Client: The target is endoribonuclease YbeY from a Berkelbacteria bacterium. The site mixes hydrophobic side chains with acidic and basic ones, so how does a nanobody cover the greasy parts without stranding a charge?

The target sequence: MSHVIELVEDVRSPVSHDVLAKHLRQILDANFHQFATVEVLMTTDAKIQELNRIHRAKDTVTDVLSFPTAIDSEQGLVVPELTKTVYLGTIVISIPQAKRQIGHFGQDLSAEVLGLAEHGLRHLLGHDHDEDGQWKE

The starting nanobody: QVQLQESGGGLVQPGGSLRLSCAASGSISRFSLIGWYRQPPGKQREWVATIFVLGGILYADSVKGRFAISRDNAKNTVYLQMNDLKPEDTAVYYCNAYRGGRDSWGQGTQVTVSS

The two are predicted to dock like this:
């Protein structure tokens, strides 16, 4: 049994599902005591700007948004392994914005997108950073 | 190109309920986001609710607790259950399906809440 990482490619992901899932599972293994499900949506500037405006009252492009939403198992898309996990939510990443900011989290597009996904996961986990910027248990 | 057709609108008294349906001509499971928007008289179209691929759901603050979005992938249909309707919910309601930078819109269904 393992954490479930679903990759939704509204825009082609520069990171394969296997690489993304491995990275995020390592973070979950270290920071979450149950098996989790996380959705990652790779999308455009226009769509993330719309989501940012609607949900954060900011009509700007941003790099990543996290939505800690519940799944309705009676009405949603549910696979058998998902029924045995805690759905943490959805991470939304703008690939065009990630391209423009390469160097913020990583030295190429793939590393930048992985860093954004990790940042989004930290927000889903509800952790703040301590005064040194370290992950708290 | 998927075709979307809304139904279930009508005239209802305040406090009443309606269930909107959005029938798609093809599979809805292939879309990144599916949702409902509305356009009140004389105003711009505004977002109401979104459902993600895995069934995560978001609502506008104005409808939270009163409206429920759902989907039935086998029937290629998205629903909006609207409870405790108010005059300010009067609008044309549109279904939207989004993938790959492209939105597909229905023609809309009128909801009128009148005292």
């Amino acid at each position: 049994m393992s954490h479930v990482i679903e990759l939704v490619e509204d825009v082609r992901s520069p990171v394969s599902h296997d690489v993304l899932a491995k990275h995020l599972r390592q973070i979950l293994d270290a920071n979450f005591h149950q098996f989790a499900t996380v959705e990652v949506l790779m999308t455009t500037d226009a769509k993330i700007q719309e989501l940012n405006r609607i949900h954060r009252a900011k009509d700007t492009v941003t790099d990543v948004l996290s939505f800690p939403t519940a799944i309705d198992s009676e009405q949603g898309l549910v696979v058998p392994e998902l029924t045995k996990t805690v759905y943490l939510g959805t991470i939304v990443i703008s690939i065009p914005q990630a391209k423009r900011q390469i160097g913020h989290f990583g030295q190429d597009l793939s590393a930048e997108v992985l860093g954004l996904a990790e940042h989004g996961l930290r927000h889903l986990l509800g952790h703040d950073h301590d005064e040194d910027g370290q992950w708290k248990e | 190109q998927v075709q979307l057709q809304e139904s279930g609108g009508g005239l209802v008294q305040p406090g009443g309920s309606l269930r909107l349906s959005c029938a798609a001509s093809g599979s809805i499971s292939r879309f990144s986001l599916i949702g409902w928007y509305r356009q009140p008289p004389g105003k711009q179209r505004e977002w109401v609710a979104t459902i993600f691929v895995l069934g995560g759901i978001l609502y506008a603050d104005s409808v939270k607790g009163r409206f429920a979005i759902s989907r039935d992938n086998a029937k290629n249909t998205v629903y909006l259950q609207m409870n405790d309707l108010k005059p300010e919910d009067t609008a044309v309601y549109y279904c939207n399906a989004y993938r790959g930078g492209r939105d597909s819109w229905g023609q809309g269904t009128q909801v009128t809440v009148s005292s």

Consultant: Mainly through its CDR loops, with framework Tyr37 and Trp47 meeting the target's Glu50 and Ile54. Numbering runs sequentially along each chain, without an antibody scheme. All structures and binding changes here are predictions, not measurements. Each variant is compared with the best design so far, the reference.

Client: The binder's Arg99, in CDR3, only grazes the target's Asp10. Does R99Y make it a better binder?

Consultant: No, a far worse one is predicted. No reliable pose emerges, and so slight a contact doesn't explain why.

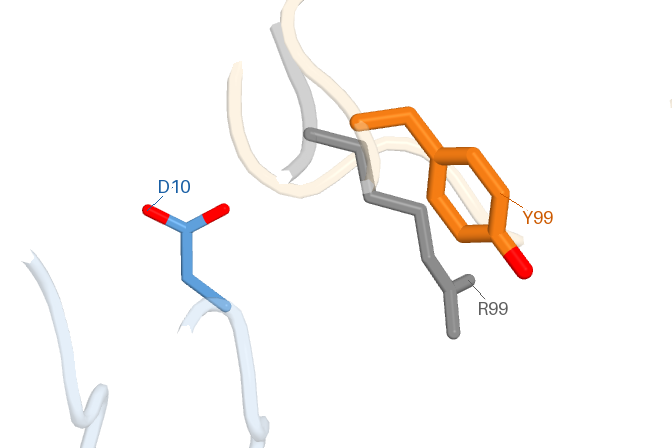
R99Y overlaid on the reference pose near Asp10, with the old side chain gray, the new one orange and the target blue. These views use one predicted model apiece and draw its polar contacts as dashes; the description keeps to bonds found in a majority of the models.

Client: Ser32 in CDR1 hydrogen-bonds to the target's Asp10. Is S32E better or worse?

Consultant: Much worse in the model, with no dependable pose. A carboxylate replacing the hydroxyl probably repels Asp10.

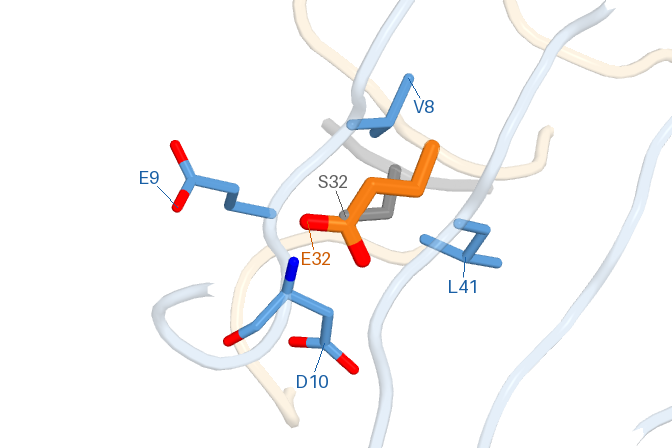
S32E with the target's Val8, Glu9, Asp10 and Leu41.

Client: In CDR2, Gly56 skims the target's Thr69, Ala70 and Tyr87, while Leu58 rests on His55, Phe67 and Thr69. CDR3's Gly101 brushes Asp10. What happens to affinity with G56T+L58W+G101D?

Consultant: Predicted affinity falls, and the pose becomes uncertain. Added bulk or another acid near Asp10 could be responsible, but the swaps can't be separated.

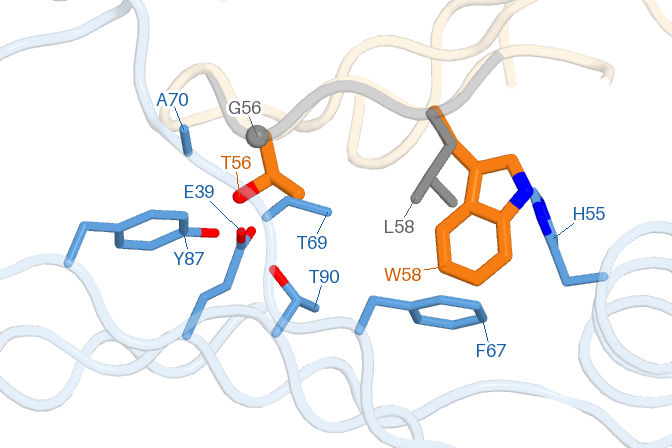
L58W and G56T overlaid on the reference pose near the target's His55, Phe67, Thr69 and Tyr87.

Client: Take Leu58 alone, with those same contacts. True or false: L58I weakens binding.

Consultant: False, it is predicted to strengthen it, and this becomes the reference. Ile58 keeps only the target's Phe67, and the binder's Trp47 leaves His55, while Leu54 gains a backbone hydrogen bond to Glu39. Perhaps the loop settles better in this context.

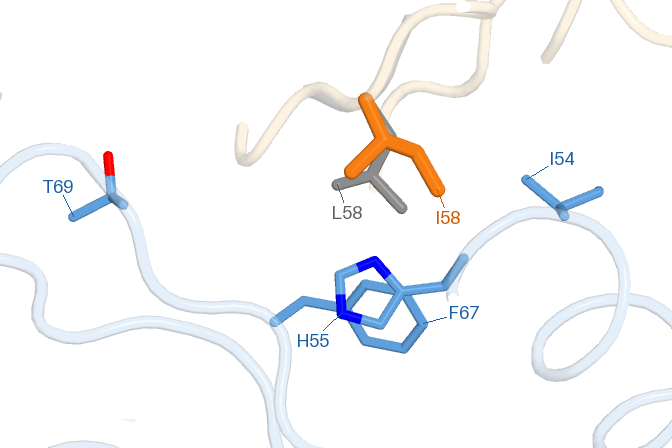
L58I with the target's Ile54, His55, Phe67 and Thr69.

Client: Tyr98 in CDR3 lies against the target's Asp10 and Lys47. What happens if we go with Y98F?

Consultant: Computed binding improves, so the swap is kept. Phe98 holds both contacts, and the binder's Ser32 now also touches Leu41. The ring seems to do the work, with the hydroxyl dispensable.

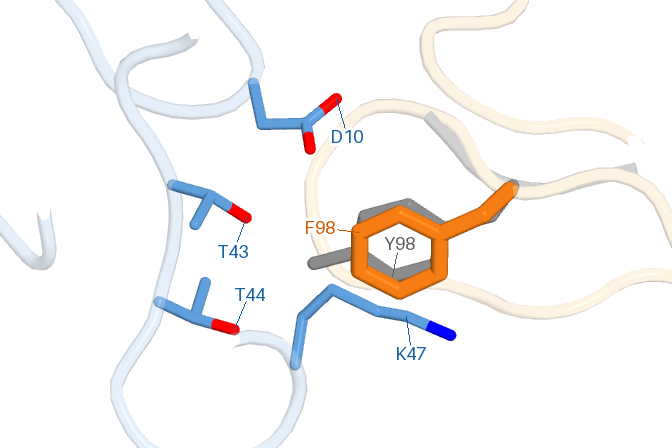
Y98F with the target's Asp10, Thr43, Thr44 and Lys47.

Client: Gly55 in CDR2 hardly reaches the target's Tyr87. Could G55A give a tighter hold?

Consultant: No, a looser one is expected. The methyl meets Tyr87, but the binder's Leu33 loses Leu41. The loop may need glycine's backbone freedom.

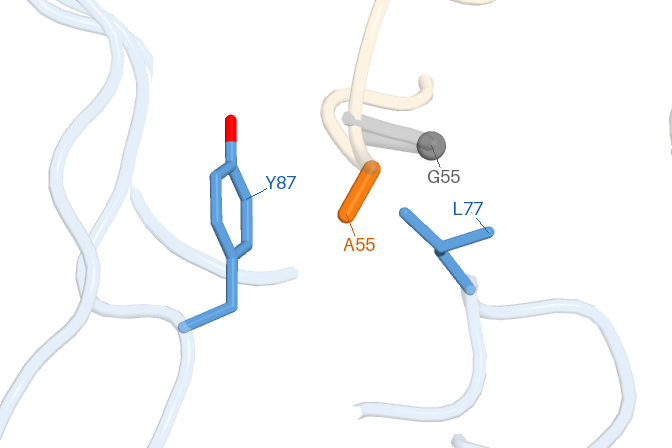
G55A with the target's Leu77 and Tyr87.

Client: Gly56 now makes a backbone hydrogen bond to the target's Tyr87. Does G56R make a better binder?

Consultant: No, a far worse one, by prediction. Arg56 lies against the target's Phe67 and Tyr87 and hydrogen-bonds to the backbone of Phe67 and Pro68. However, the binder's Ser32 loses Leu41, and Leu54 loses its bond to Glu39. Fitting a side chain here probably disturbs the loop.

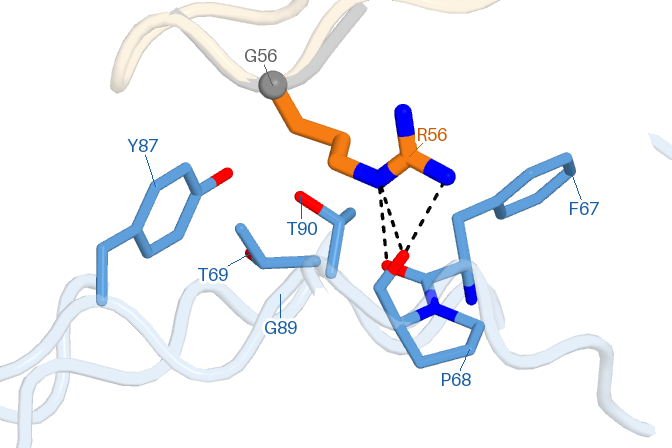
G56R with the target's Phe67, Pro68, Thr69 and Tyr87.

Client: Ser32 bonds to the target's Asp10 and touches Leu41. Would you judge S32Y better or worse?

Consultant: The prediction is much worse. The pose shifts and Tyr32 finds no lasting contact. The binder's Gly101 gains a backbone bond to Asp10, but Leu54 loses its own to Glu39. Together with the glutamate result, this suggests room for only a small side chain.

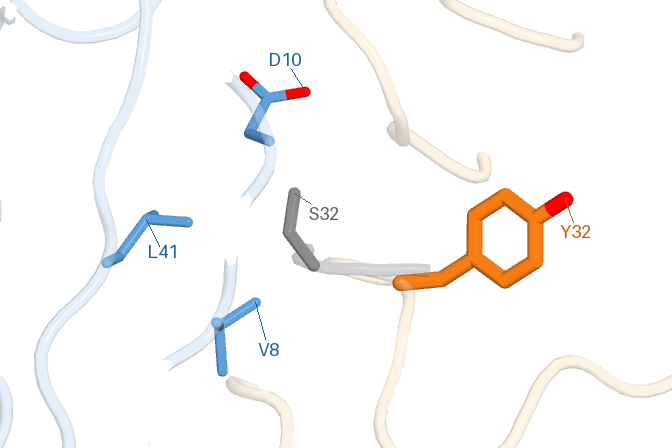
S32Y with the target's Val8, Asp10 and Leu41.

Client: Back to Arg99, at the fringe of the target's Asp10. What does R99S do to affinity?

Consultant: Modelled affinity falls sharply, again without a trustworthy pose. Large and small replacements both fare badly, so arginine may supply useful charge or shape CDR3, though its contacts don't settle that.

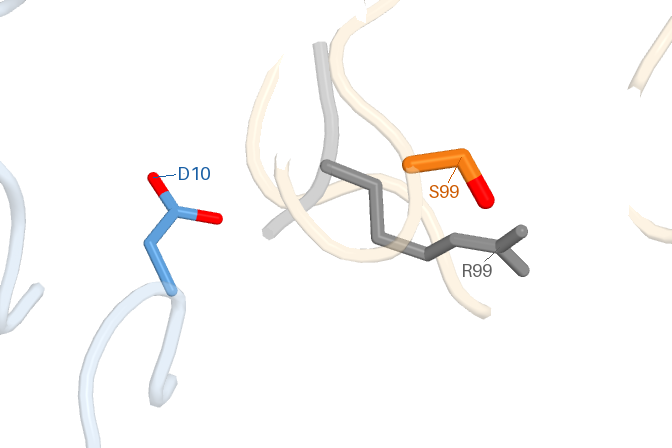
R99S overlaid on the reference pose near the target's Asp10.

Client: Phe98 sits against the target's Asp10 and Lys47. True or false: F98E makes a weaker binder.

Consultant: True, far weaker as computed. Glu98 forms a salt bridge with Lys47, but the binder's Asp103 loses its own, and the new charge sits close to Asp10. Repulsion and the missing ring likely outweigh the exchanged bridge.

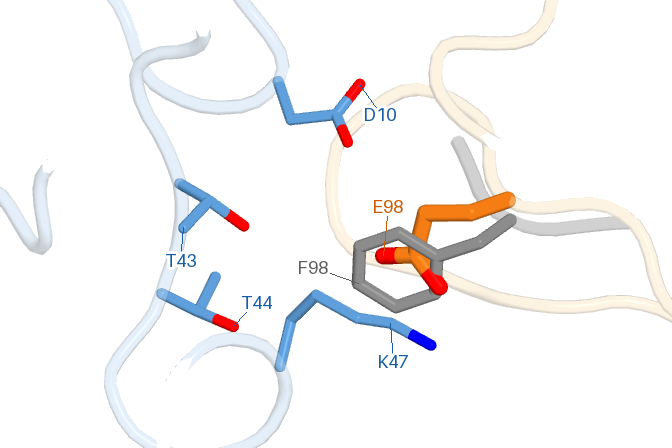
F98E with the target's Asp10, Thr43, Thr44 and Lys47.

Client: CDR1's Leu33 contacts the target's Leu41, Lys47 and Leu51. In CDR2, Val53 touches Val8 and bonds through its backbone to Glu39, while Tyr59 has no stable partner. What if we go with L33V+V53R+Y59R?

Consultant: Predicted binding is roughly unchanged, so the reference stays. Arg53 keeps Val8 and forms a salt bridge with the target's Glu6, Val33 only skims Leu41 and Lys47, and Arg59 finds no partner. A gain and a loss may cancel.

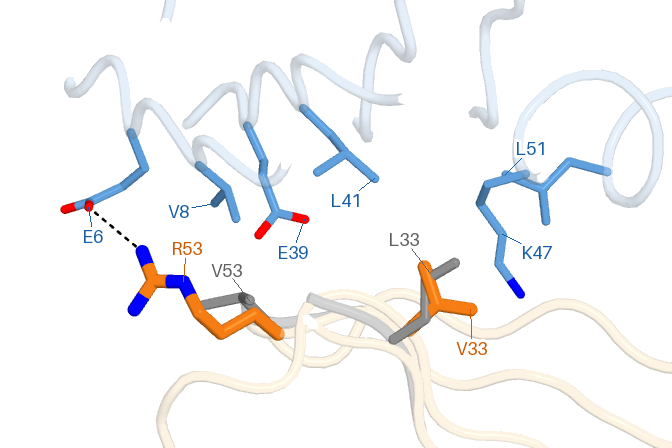
V53R and L33V with the target's Glu6, Val8, Leu41 and Lys47.

Client: Beside that Val53, Leu54 covers the target's Glu6, Glu39 and Tyr87, with a backbone bond to Glu39. Ile58 touches Phe67. Could V53K+L54M+I58L tighten the hold?

Consultant: Yes, a tighter hold is predicted, making this the reference. Lys53 bridges to Glu6 while retaining Val8, and Met54 and Leu58 preserve their predecessors' contacts, though the binder's Leu33 loses Leu41. Positive charge plausibly suits this acidic patch, but no single swap can take the credit.

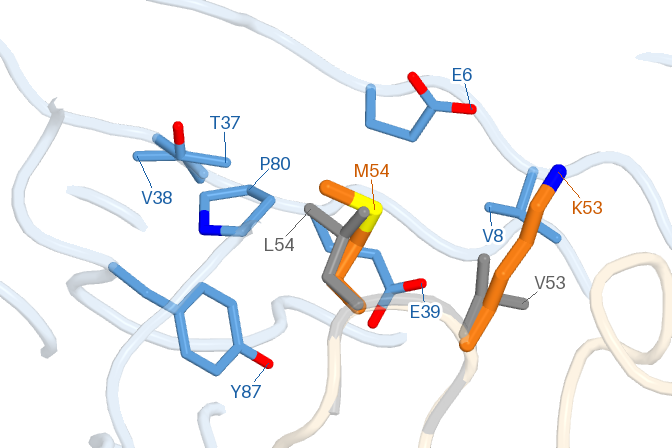
L54M and V53K with the target's Glu6, Val8, Glu39 and Tyr87.

Client: The binder's Tyr59 still has no steady partner. Does Y59D make a better binder?

Consultant: No, it's no different in the model, and isn't kept. Asp59 also makes no lasting contact, which probably explains the tolerance.

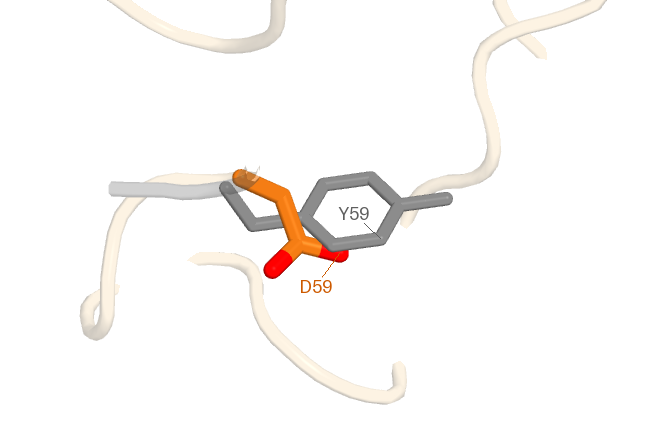
Y59D, with no target residue near enough to draw.

Client: Leu33 touches the target's Lys47, CDR2's Phe52 nestles against Phe67, Thr90 and Val92, and Gly55 grazes Tyr87. Is L33R+F52T+G55P better or worse?

Consultant: Far worse by prediction, with no convincing pose. It puts positive charge near Lys47, removes an aromatic ring and stiffens the loop, and any of these could hurt.

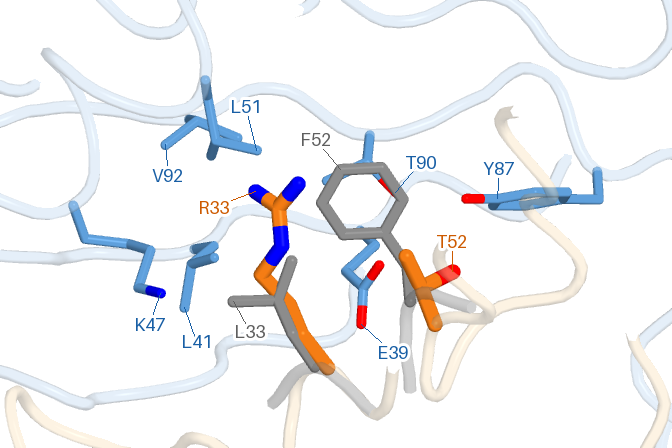
F52T and L33R overlaid on the reference pose near the target's Leu41, Lys47, Thr90 and Val92.

Client: The restored Leu58 rests on the target's Phe67. What happens to affinity with L58Y?

Consultant: Computed affinity falls. Tyr58 reaches the target's His55, Phe67 and Ala70 and hydrogen-bonds to the backbone of Phe67 and Pro68. The binder's Trp47 regains His55, but Leu33 loses Lys47. The larger ring may win its contacts at the expense of fit elsewhere.

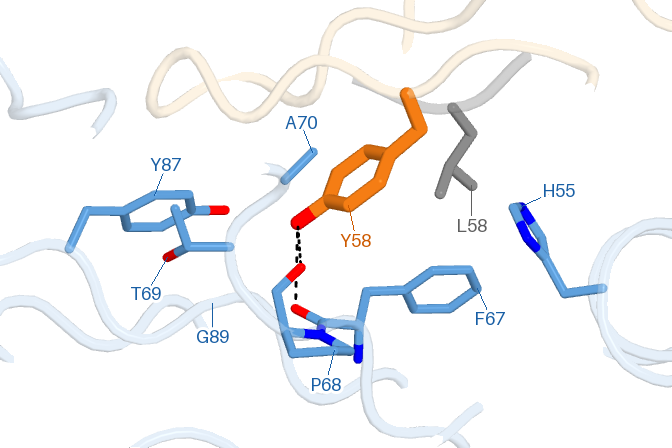
L58Y with the target's His55, Phe67, Pro68 and Ala70.

Client: Leu33 lies against the target's Lys47. True or false: L33R alone weakens binding.

Consultant: True, it is predicted to be much weaker. The binder adopts a different pose, with Arg33 on the target's Phe67 and bonded to Pro68's backbone. Long, charged arginine probably suits the original spot near Lys47 poorly, and could by itself account for the triple variant's decline.

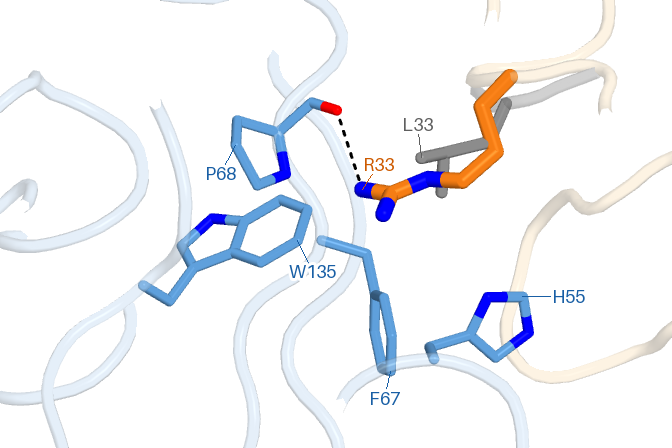
L33R, with the old binder overlaid on the new pose, near the target's His55, Phe67, Pro68 and Trp135.

Client: Gly101 makes only glancing contact with the target's Asp10 and Thr44. What happens with G101H?

Consultant: Nothing much; predicted binding holds steady and the reference stays. His101 settles on Thr44, and the binder's Trp47 and Leu58 pick up His55, but Lys53 loses its Glu6 bridge and Met54 leaves Tyr87. These changes appear to balance.

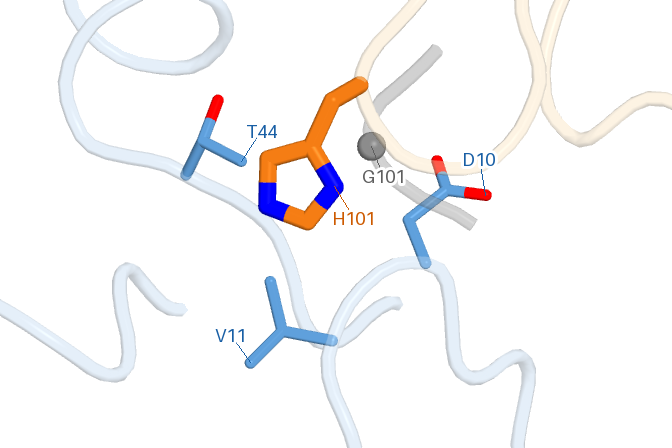
G101H with the target's Asp10, Val11 and Thr44.

Client: Which design comes out best overall?

Consultant: The one carrying V53K+L54M+Y98F, with position 58 back at leucine. It is predicted to bind far better than the start, with a confidently modelled interface.

Its sequence: QVQLQESGGGLVQPGGSLRLSCAASGSISRFSLIGWYRQPPGKQREWVATIFKMGGILYADSVKGRFAISRDNAKNTVYLQMNDLKPEDTAVYYCNAFRGGRDSWGQGTQVTVSS

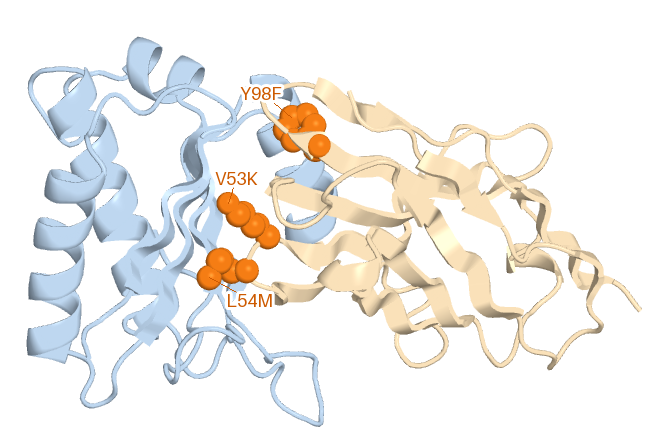
The final complex, target pale blue and binder pale orange, with side chains that differ from the start as orange spheres.

Client: So what does this target want from a binder?

Consultant: Around the target's Asp10 and Lys47, the predictions favor a small hydrogen-bonding Ser32, aliphatic Leu33 and an uncharged ring, Phe98. Arg99 is best left alone, while Gly100's backbone bonds to Asp10 and Asp103 pairs with Lys47.

In CDR2, they favor leucine or isoleucine at 58 against the target's Phe67, and glycines at 55 and 56. Lys53 and Met54 suit the patch around Glu6 and Glu39, though they are only assessed together. Phe52 covers the target's Phe67, Thr90 and Val92, and Tyr37 and Trp47 hold Glu50 and Ile54, but none is varied alone. Positions 59 and 101 allow some freedom.

The predictions argue against acids near Asp10, arginine at 33, and added bulk at 32, 55, 56 or 58, even when it brings new contacts.